Q: The starting design is a 92-residue minibinder against HspR, a MerR family transcriptional regulator from Armatimonadota.

Target: MPHNENEPVYVISVAARLAGLPCWVLRVLDQEGIVVPRRTDSNRRLYSDSDIVTLARVRHLTEERGVNIAGVKVILELEQERVVEQERTESNQQNDLPIPRQD

Starting binder: DEELVREGFELIEEMVRWFRRQGFSPAEQMKLLAAVLVSAALQAALDGEVEVDLGDVEELLEVPDEDSEASLRRFLRKARRFVRRVVARRRR

Folding the sequences together gives this model.
Amino acid sequence: MPHNENEPVYVISVAARLAGLPCWVLRVLDQEGIVVPRRTDSNRRLYSDSDIVTLARVRHLTEERGVNIAGVKVILELEQERVVEQERTESNQQNDLPIPRQD
Amino acid sequence: DEELVREGFELIEEMVRWFRRQGFSPAEQMKLLAAVLVSAALQAALDGEVEVDLGDVEELLEVPDEDSEASLRRFLRKARRFVRRVVARRRR
């Protein structure tokens, strides 16, 4: 079966390479609750495609914008809140409009 | 073995430099360093690469509450000792 973007598929070494971050940074981000991967039955970290995108965002904010980790956490939380609110608004607007007839 | 120990020591220094850039206090740095090193060592044990002594883990997790550079320096000696012990227990 094809995996979706939220399916946990990448072990930490692969996720780190894809995100351009050291493995130990990924462990710090997990410890700080910023990017928390799923765990296998043997407690091995597994990251999803969505996690990789977020990790790359963290790298950009820390390395290119000079934002410290506390600021990164806040930014990511606010971005997630905005995305969720946008999806609700778009859904409500679509439901509030008359549906064109297909005759 | 001594090359791996050296690499581990360099990694600890890299982590501390990064923690400082992030604005973590000495106390926060010690807690993060302990968590990261233990996590990495336990992963290596799960992979069959080393045998981890739980007493060594417990010792490293006894992080000082004192939030000072002096406390951090003493803790770094303990962290380097942990790395050396983990490397010494590698499966051959």
């Amino acid at each position: 079966m094809p995996h979706n973007e939220n399916e946990p598929v990448y072990v930490i070494s692969v996720a780190a390479r894809l995100a351009g971050l050291p493995c130990w940074v990924l462990r710090v981000l997990d410890q700080e609750g910023i990017v928390v991967p799923r765990r296998t039955d043997s407690n091995r970290r597994l990251y999803s495609d969505s996690d990789i995108v977020t990790l790359a965002r963290v790298r950009h904010l820390t390395e290119e914008r000079g934002v410290n980790i506390a600021g990164v956490k806040v930014i990511l939380e606010l971005e997630q809140e905005r995305v969720v609110e946008q999806e609700r608004t778009e859904s409500n607007q679509q439901n509030d409009l008359p549906i064109p007839r297909q005759d | 073995d001594e090359e791996l120990v050296r690499e581990g020591f360099e990694l600890i220094e890299e982590m501390v430099r990064w923690f400082r850039r992030q604005g973590f206090s000495p106390a926060e740095q010690m807690k993060l360093l302990a968590a990261v090193l233990v996590s990495a060592a336990l992963q290596a044990a799960l992979d069959g690469e080393v045998e981890v002594d739980l007493g060594d883990v417990e010792e490293l997790l006894e992080v000082p509450d004192e939030d000072s550079e002096a406390s951090l320096r003493r803790f770094l000696r303990k962290a380097r000792r942990f790395v050396r012990r983990v490397v010494a227990r590698r499966r051959r």

How does the binder sit?

A: All structures here are computed, and the effects on binding are predicted from those modelled interfaces, not measured. On the binder's first helix, Leu11, Glu14, Met15 and Trp18 gather around target Trp24. Trp18 also reaches target Val25, Val28 and Ile69, a hydrophobic patch it shares with binder Phe19, Gln22 and Phe24. The second helix runs past target Gln31 and Glu32 toward the target's Arg27, Arg44 and Arg45.

Q: Binder Glu28, on the second helix, has no lasting contact with the target. Does mutating glutamate 28 to glutamine reduce binding?

A: No, binding is predicted to hold. Gln28 is no more engaged, which probably explains why losing the charge matters little. The starting design remains the parent sequence, which changes only when a variant improves on it.

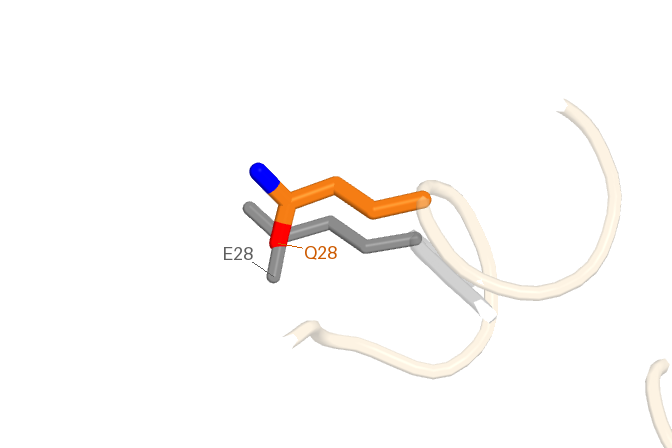
Binder glutamate 28 to glutamine, with the old side chain gray and the new one orange; target residues, blue in close-ups, are too distant to appear. Throughout, dashed lines are the polar contacts of just the one model drawn; some don't hold up in repeat predictions, and the text doesn't count them.

Q: Binder Leu11 rests against target Trp24, and Ser39 hydrogen-bonds to target Arg27 and Arg45. Is a variant with leucine 11 to isoleucine and serine 39 to valine likely to gain or lose affinity?

A: It is predicted to lose a great deal. Ile11 only grazes target Trp24, while Val39 meets target Arg27 without either hydrogen bond. Taking a polar partner from the arginines is a plausible cost, though the mutations are not separated.

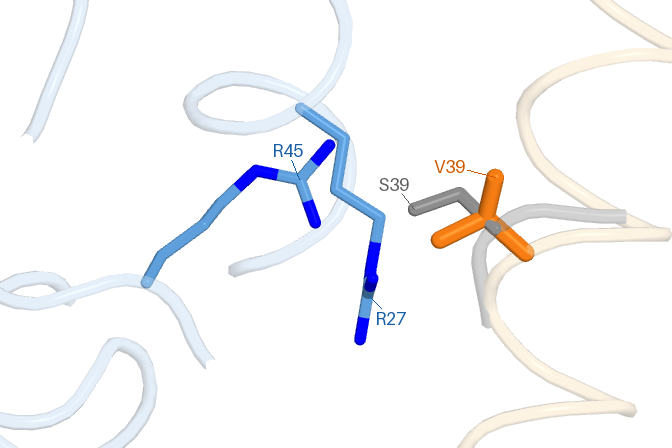
Binder serine 39 to valine, beside target Arg27 and Arg45.

Q: Binder Asp47 forms a salt bridge with target Arg44. What does aspartate 47 to serine do to the interaction?

A: It loosens the modelled interaction. Ser47 finds no stable partner, and a new hydrogen bond from binder Gln43 to target Arg27 apparently cannot replace the charge pair.

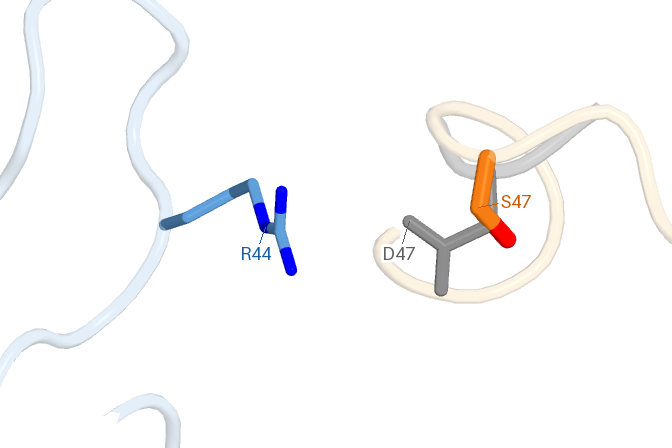
Binder aspartate 47 to serine, beside target Arg44.

Q: Binder Glu14 touches target Trp24, Trp18 spans the hydrophobic patch, and Leu32 lies against target Val28, Gln31 and Glu32. Do glutamate 14 to glutamine, tryptophan 18 to tyrosine and leucine 32 to methionine together reduce binding?

A: Yes, predicted binding falls sharply. The binder cannot be placed reliably, so there are no new contacts to interpret. Tyrosine may cover the patch less fully, but any of the three could contribute.

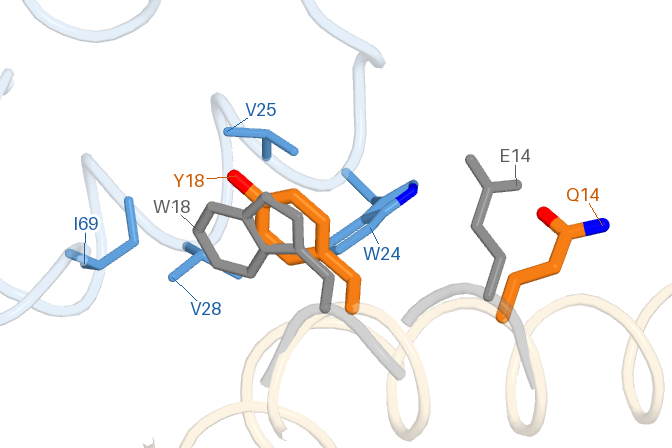
Binder tryptophan 18 to tyrosine and glutamate 14 to glutamine, with target Trp24, Val25, Val28 and Ile69.

Q: Binder Leu11 and Glu14 both touch target Trp24. Assess leucine 11 to valine with glutamate 14 to tryptophan.

A: A large loss of affinity is expected, with no trustworthy bound arrangement. Another bulky ring might crowd target Trp24, but that is conjecture.

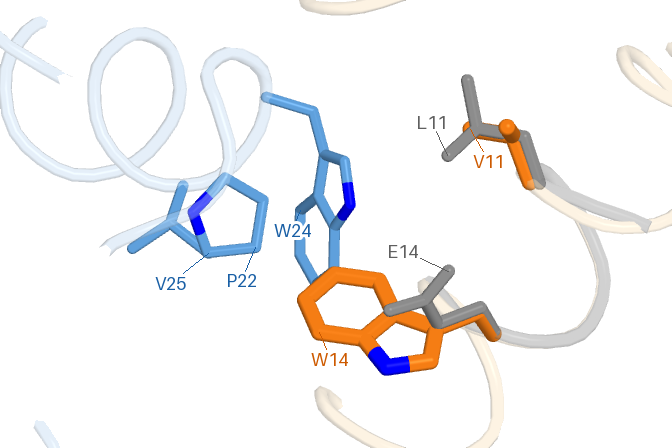
Binder glutamate 14 to tryptophan and leucine 11 to valine, overlaid on the parent's pose near target Pro22, Trp24 and Val25.

Q: Binder Phe19 presses against target Val28. Say what phenylalanine 19 to methionine does.

A: It loosens the predicted interaction. Met19 hardly reaches target Val28, suggesting that a flexible chain fills this space less well than a broad ring.

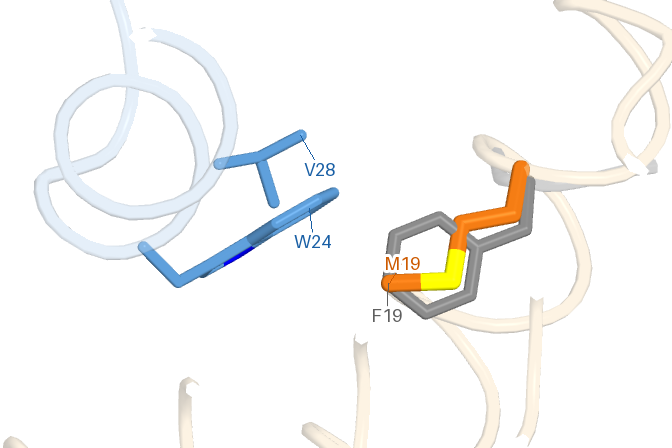
Binder phenylalanine 19 to methionine, with target Trp24 and Val28.

Q: Binder Phe24, in the loop after the first helix, leans on target Ile69. Does phenylalanine 24 to histidine reduce binding?

A: Yes, by a wide margin in the prediction, and the binder's placement becomes uncertain. A polar ring may be a poor fit beside the hydrophobic patch.

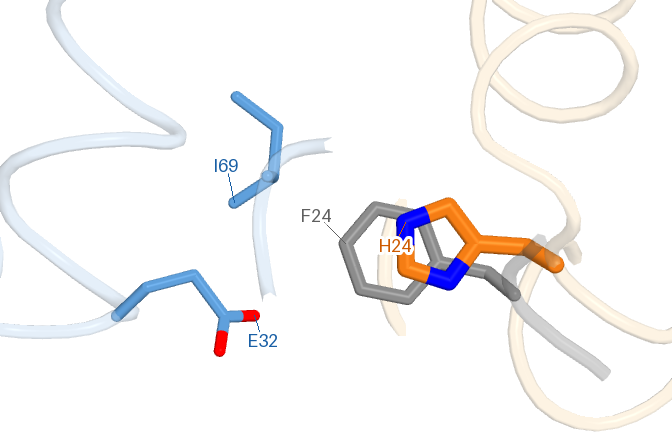
Binder phenylalanine 24 to histidine, with target Glu32 and Ile69.

Q: Binder Glu14 contacts target Trp24, while Leu46 just brushes target Ser42 and Arg44. Would glutamate 14 to leucine with leucine 46 to lysine gain or lose affinity?

A: It is expected to lose heavily. No dependable complex emerges. Removing a negative charge and adding a positive one may be unfavorable against an arginine-rich site, but neither mutation is isolated.

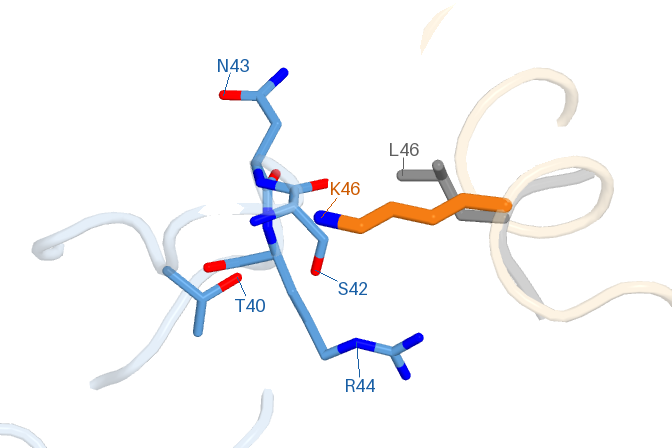
Binder leucine 46 to lysine, overlaid on the parent's pose near target Thr40, Ser42, Asn43 and Arg44.

Q: Binder Trp18 covers target Trp24, Val25, Val28 and Ile69. What does tryptophan 18 to leucine do by itself?

A: It greatly loosens the predicted interaction and leaves the binding mode unresolved. Leucine is hydrophobic too, so the size and flat shape of the indole probably matter.

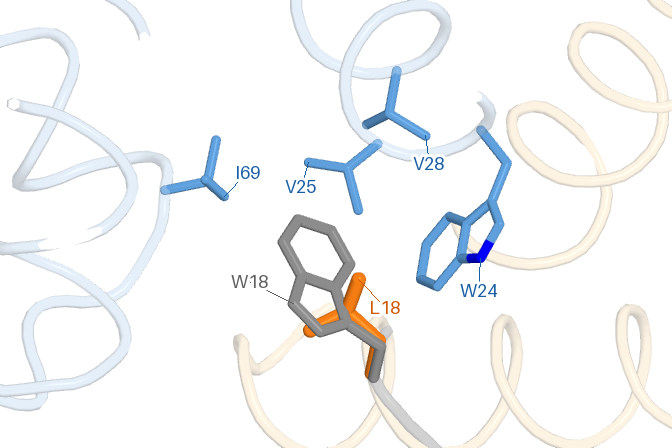
Binder tryptophan 18 to leucine, overlaid on the parent's pose with target Trp24, Val25, Val28 and Ile69.

Q: Binder Gln22 sits against target Ile69 and hydrogen-bonds to its backbone, and Leu32 contacts target Val28, Gln31 and Glu32. Does glutamine 22 to phenylalanine with leucine 32 to valine reduce binding?

A: Yes, computed binding drops steeply, with no reliable placement. Phenylalanine's side chain cannot make that hydrogen bond, and valine has less reach than leucine; either could be responsible.

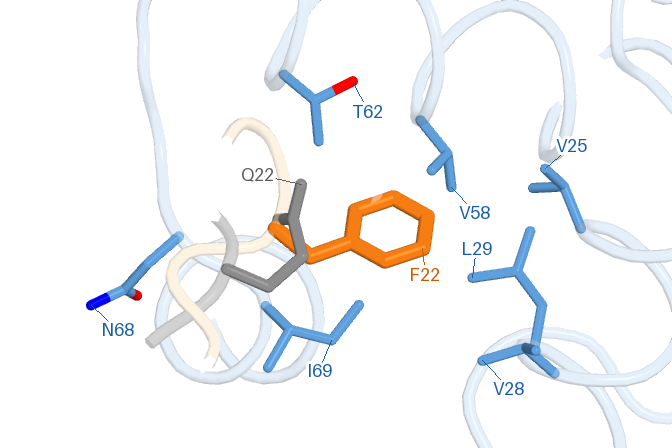
Binder glutamine 22 to phenylalanine, among target residues including Val28, Leu29, Thr62, Asn68 and Ile69.

Q: Binder Glu14 touches target Trp24, Ala40 meets target Arg27, and Leu46 skims target Ser42 and Arg44. Assess glutamate 14 to alanine, alanine 40 to glycine and leucine 46 to valine together.

A: Much lower affinity is predicted. Ala14, Gly40 and Val46 make only glancing contact with target Trp24, Arg27 and Ser42, respectively. Shortening all three probably thins the interface, and glycine may also weaken the helix.

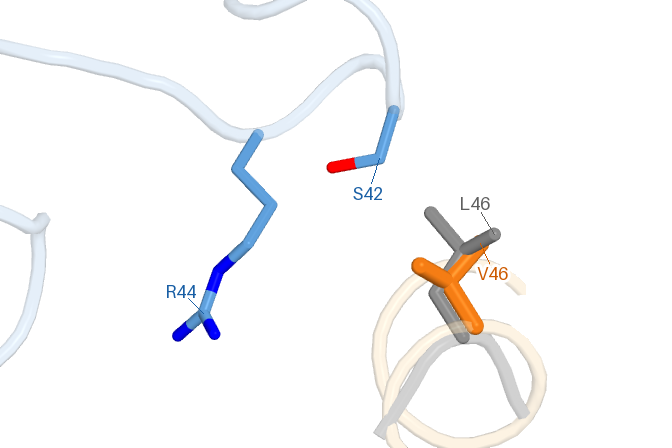
Binder leucine 46 to valine, with target Ser42 and Arg44.

Q: Binder Leu46 has that light contact with target Ser42 and Arg44, while Phe75, on the fourth helix, has no consistent target contact. Say what leucine 46 to glutamine with phenylalanine 75 to glutamine does.

A: It tightens the predicted interaction, and this variant becomes the parent sequence. Gln46 settles against target Ser42, hydrogen-bonding to its side chain and backbone, and binder Gln43 gains a hydrogen bond to target Arg27. Gln75 stays uninvolved. An amide suited to the polar target loop is the likelier explanation, though a contribution from position 75 cannot be excluded.

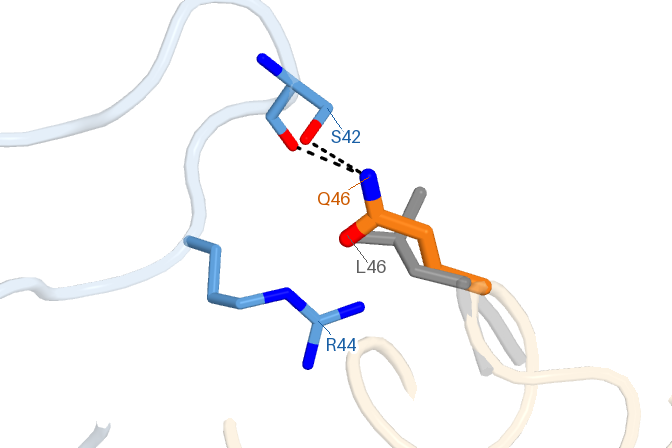
Binder leucine 46 to glutamine, with target Ser42 and Arg44.

Q: Binder Leu11 touches target Trp24, Phe24 touches target Ile69, and Gln46 bonds to target Ser42. Do leucine 11 to valine, phenylalanine 24 to leucine and glutamine 46 to glutamate reduce binding?

A: No, predicted binding holds, and the parent sequence stays. Val11 still meets target Trp24, Leu24 disengages, and Glu46 touches target Ser42 without hydrogen bonds. Binder Gln22 gains a backbone hydrogen bond to target Asn68, while Gln43 trades its bond to target Arg27 for contact with target Arg44. The gains and losses may cancel.

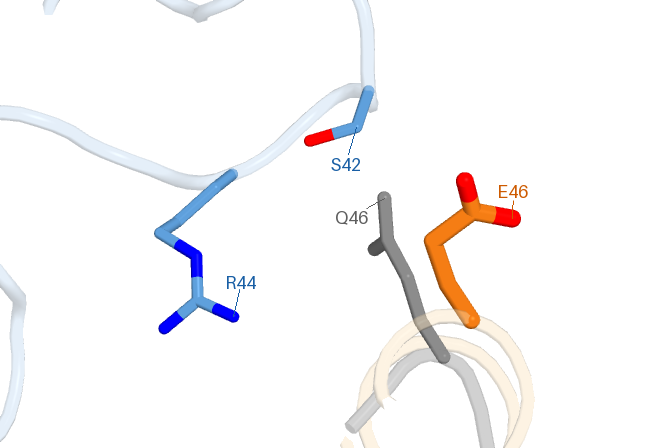
Binder glutamine 46 to glutamate, with target Ser42 and Arg44.

Q: Binder Gln43 hydrogen-bonds to target Arg27. Is glutamine 43 to aspartate likely to gain or lose affinity?

A: It is predicted to gain, and Asp43 joins the parent sequence. The hydrogen bond becomes a salt bridge with target Arg27, so the benefit probably comes from matching that positive charge.

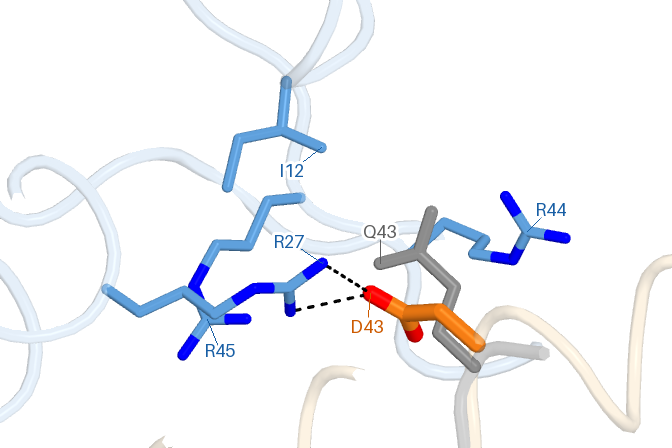
Binder glutamine 43 to aspartate, with target Ile12, Arg27, Arg44 and Arg45.

Q: Binder Gln22 bonds to the backbone of target Ile69, Ser39 to target Arg27 and Arg45, and Asp47 pairs with target Arg44. What do glutamine 22 to tryptophan, serine 39 to aspartate and aspartate 47 to tyrosine do?

A: They loosen the modelled interaction severely. Asp39 forms salt bridges with target Arg27 and Arg45, but Tyr47 merely rests on target Arg44. Trp22 contacts target Leu29, Thr62 and Ile69 without the backbone bond, and binder Trp18 loses target Ile69. These losses seem to outweigh the new charge pairs.

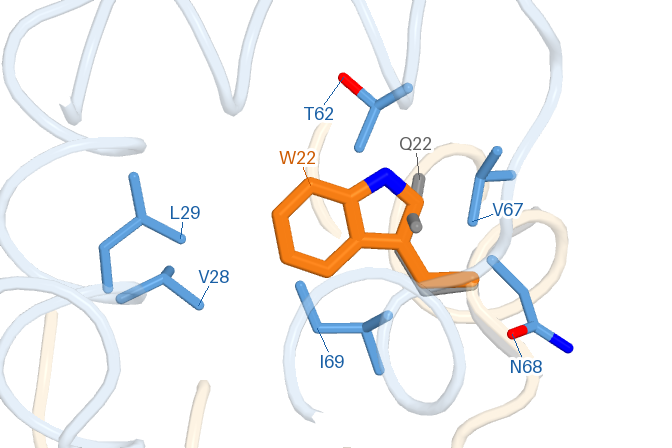
Binder glutamine 22 to tryptophan, among target residues including Leu29, Thr62 and Ile69.

Q: In this parent, binder Phe24 touches target Glu32 and Ile69, and Asp43 pairs with target Arg27. Does phenylalanine 24 to serine with aspartate 43 to glutamate reduce binding?

A: Yes, a large reduction is predicted. Glu43 forms salt bridges with target Arg27 and Arg45, but Ser24 loses hold of the target. Leucine also loses contact there, in a variant that holds, so serine's polarity or small size may be the trouble. A cost from the longer glutamate remains possible.

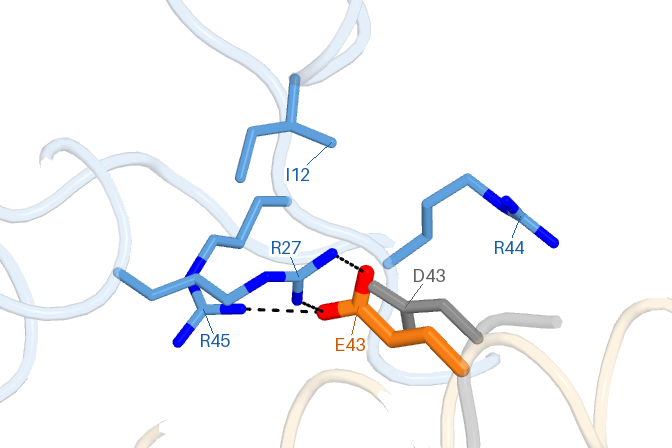
Binder aspartate 43 to glutamate, with target Ile12, Arg27, Arg44 and Arg45.

Q: Binder Leu11 contacts target Trp24, Leu32 meets target Val28, Gln31 and Glu32, and Ser39 bonds to target Arg27 and Arg45. Assess leucine 11 to valine, leucine 32 to arginine and serine 39 to aspartate together.

A: A gain in affinity is expected, and all three enter the parent sequence. Arg32 forms a salt bridge with target Glu32, as Asp39 does with target Arg27 and Arg45. Binder Gln22 adds a backbone hydrogen bond to target Asn68. Meanwhile Val11 only brushes target Trp24, binder Phe24 leaves target Glu32, and binder Val36 leaves target Val28. Charge pairing plausibly more than repays the lost packing, though no single mutation can take the credit.

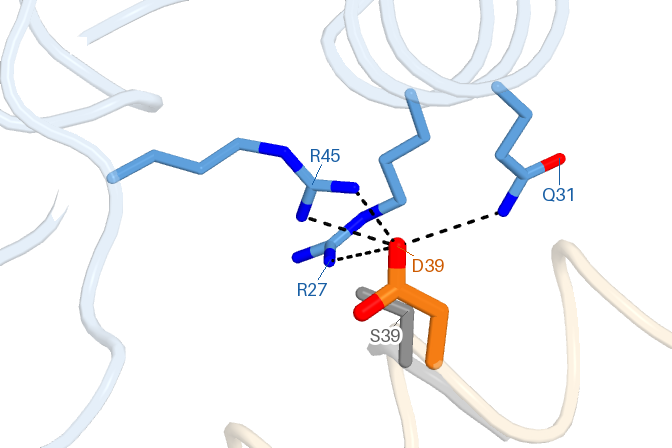
Binder serine 39 to aspartate, with target Arg27, Gln31 and Arg45.

Q: Binder Arg32 pairs with target Glu32, Asp39 with target Arg27 and Arg45, and Asp43 with target Arg27. Say what arginine 32 to leucine, aspartate 39 to serine and aspartate 43 to glutamine do.

A: They loosen the predicted interaction, so the parent sequence stands. Leu32 recovers its original packing, and Ser39 and Gln43 make hydrogen bonds in place of salt bridges. Binder Ala35 and Val36 regain target Gln31 and Val28, respectively, while Gln46 loses contact with target Arg44. As a group, the charge pairs appear worth more than the restored packing.

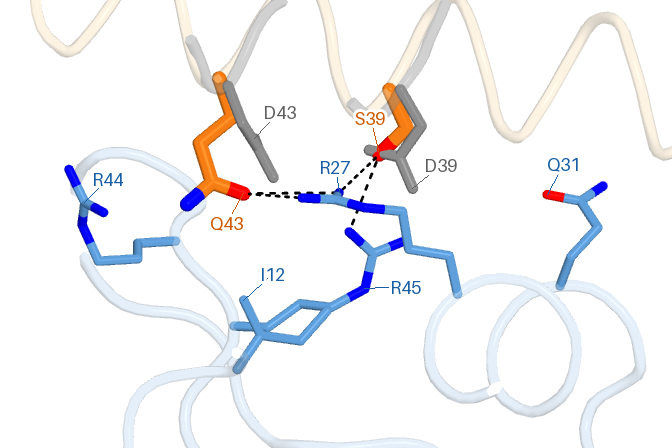
Binder aspartate 39 to serine and aspartate 43 to glutamine, among target residues including Arg27, Arg44 and Arg45.

Q: Which design is best overall?

A: The one carrying Val11, Arg32, Asp39, Asp43, Gln46 and Gln75. Its predicted binding is far better than the starting design's, and its interface is modelled with confidence.

Final binder: DEELVREGFEVIEEMVRWFRRQGFSPAEQMKRLAAVLVDAALDAAQDGEVEVDLGDVEELLEVPDEDSEASLRRQLRKARRFVRRVVARRRR

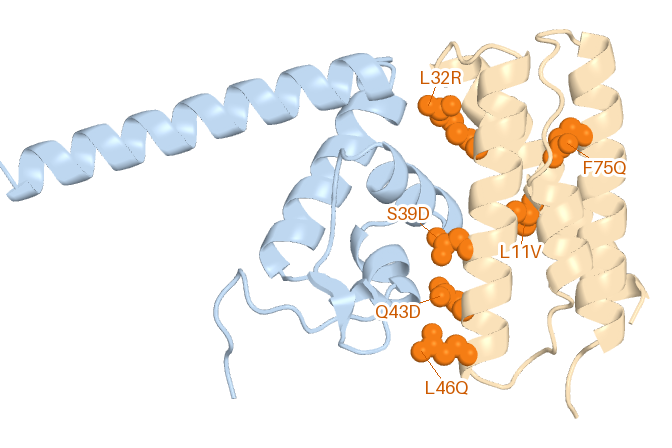
The whole final complex, with the target pale blue, the binder pale orange and side chains that differ from the start as orange spheres.

Q: What does this target want from a binder?

A: The predictions favor a hydrophobic anchor beside a row of matched charges. Over target Trp24, Val25, Val28 and Ile69, they favor binder Trp18 and Phe19, supported by Met15 and Val36, with Gln22 bonding to the target backbone. Binder position 24 seems to need a sizable hydrophobic side chain, while position 11 can accept valine.

On the second helix, they favor aspartates at 39, 43 and 47 facing target Arg27, Arg44 and Arg45, arginine at 32 facing target Glu32, and glutamine at 46 beside target Ser42. Of these, only Asp43 and Asp47 are supported by single mutations.

They argue against shrinking binder Trp18, swapping Phe19's ring for a flexible chain, making position 24 polar, or removing acids opposite the target's arginines. Replacing binder Glu14 or putting an aromatic at 22 also looks risky, although those changes appear only alongside other mutations.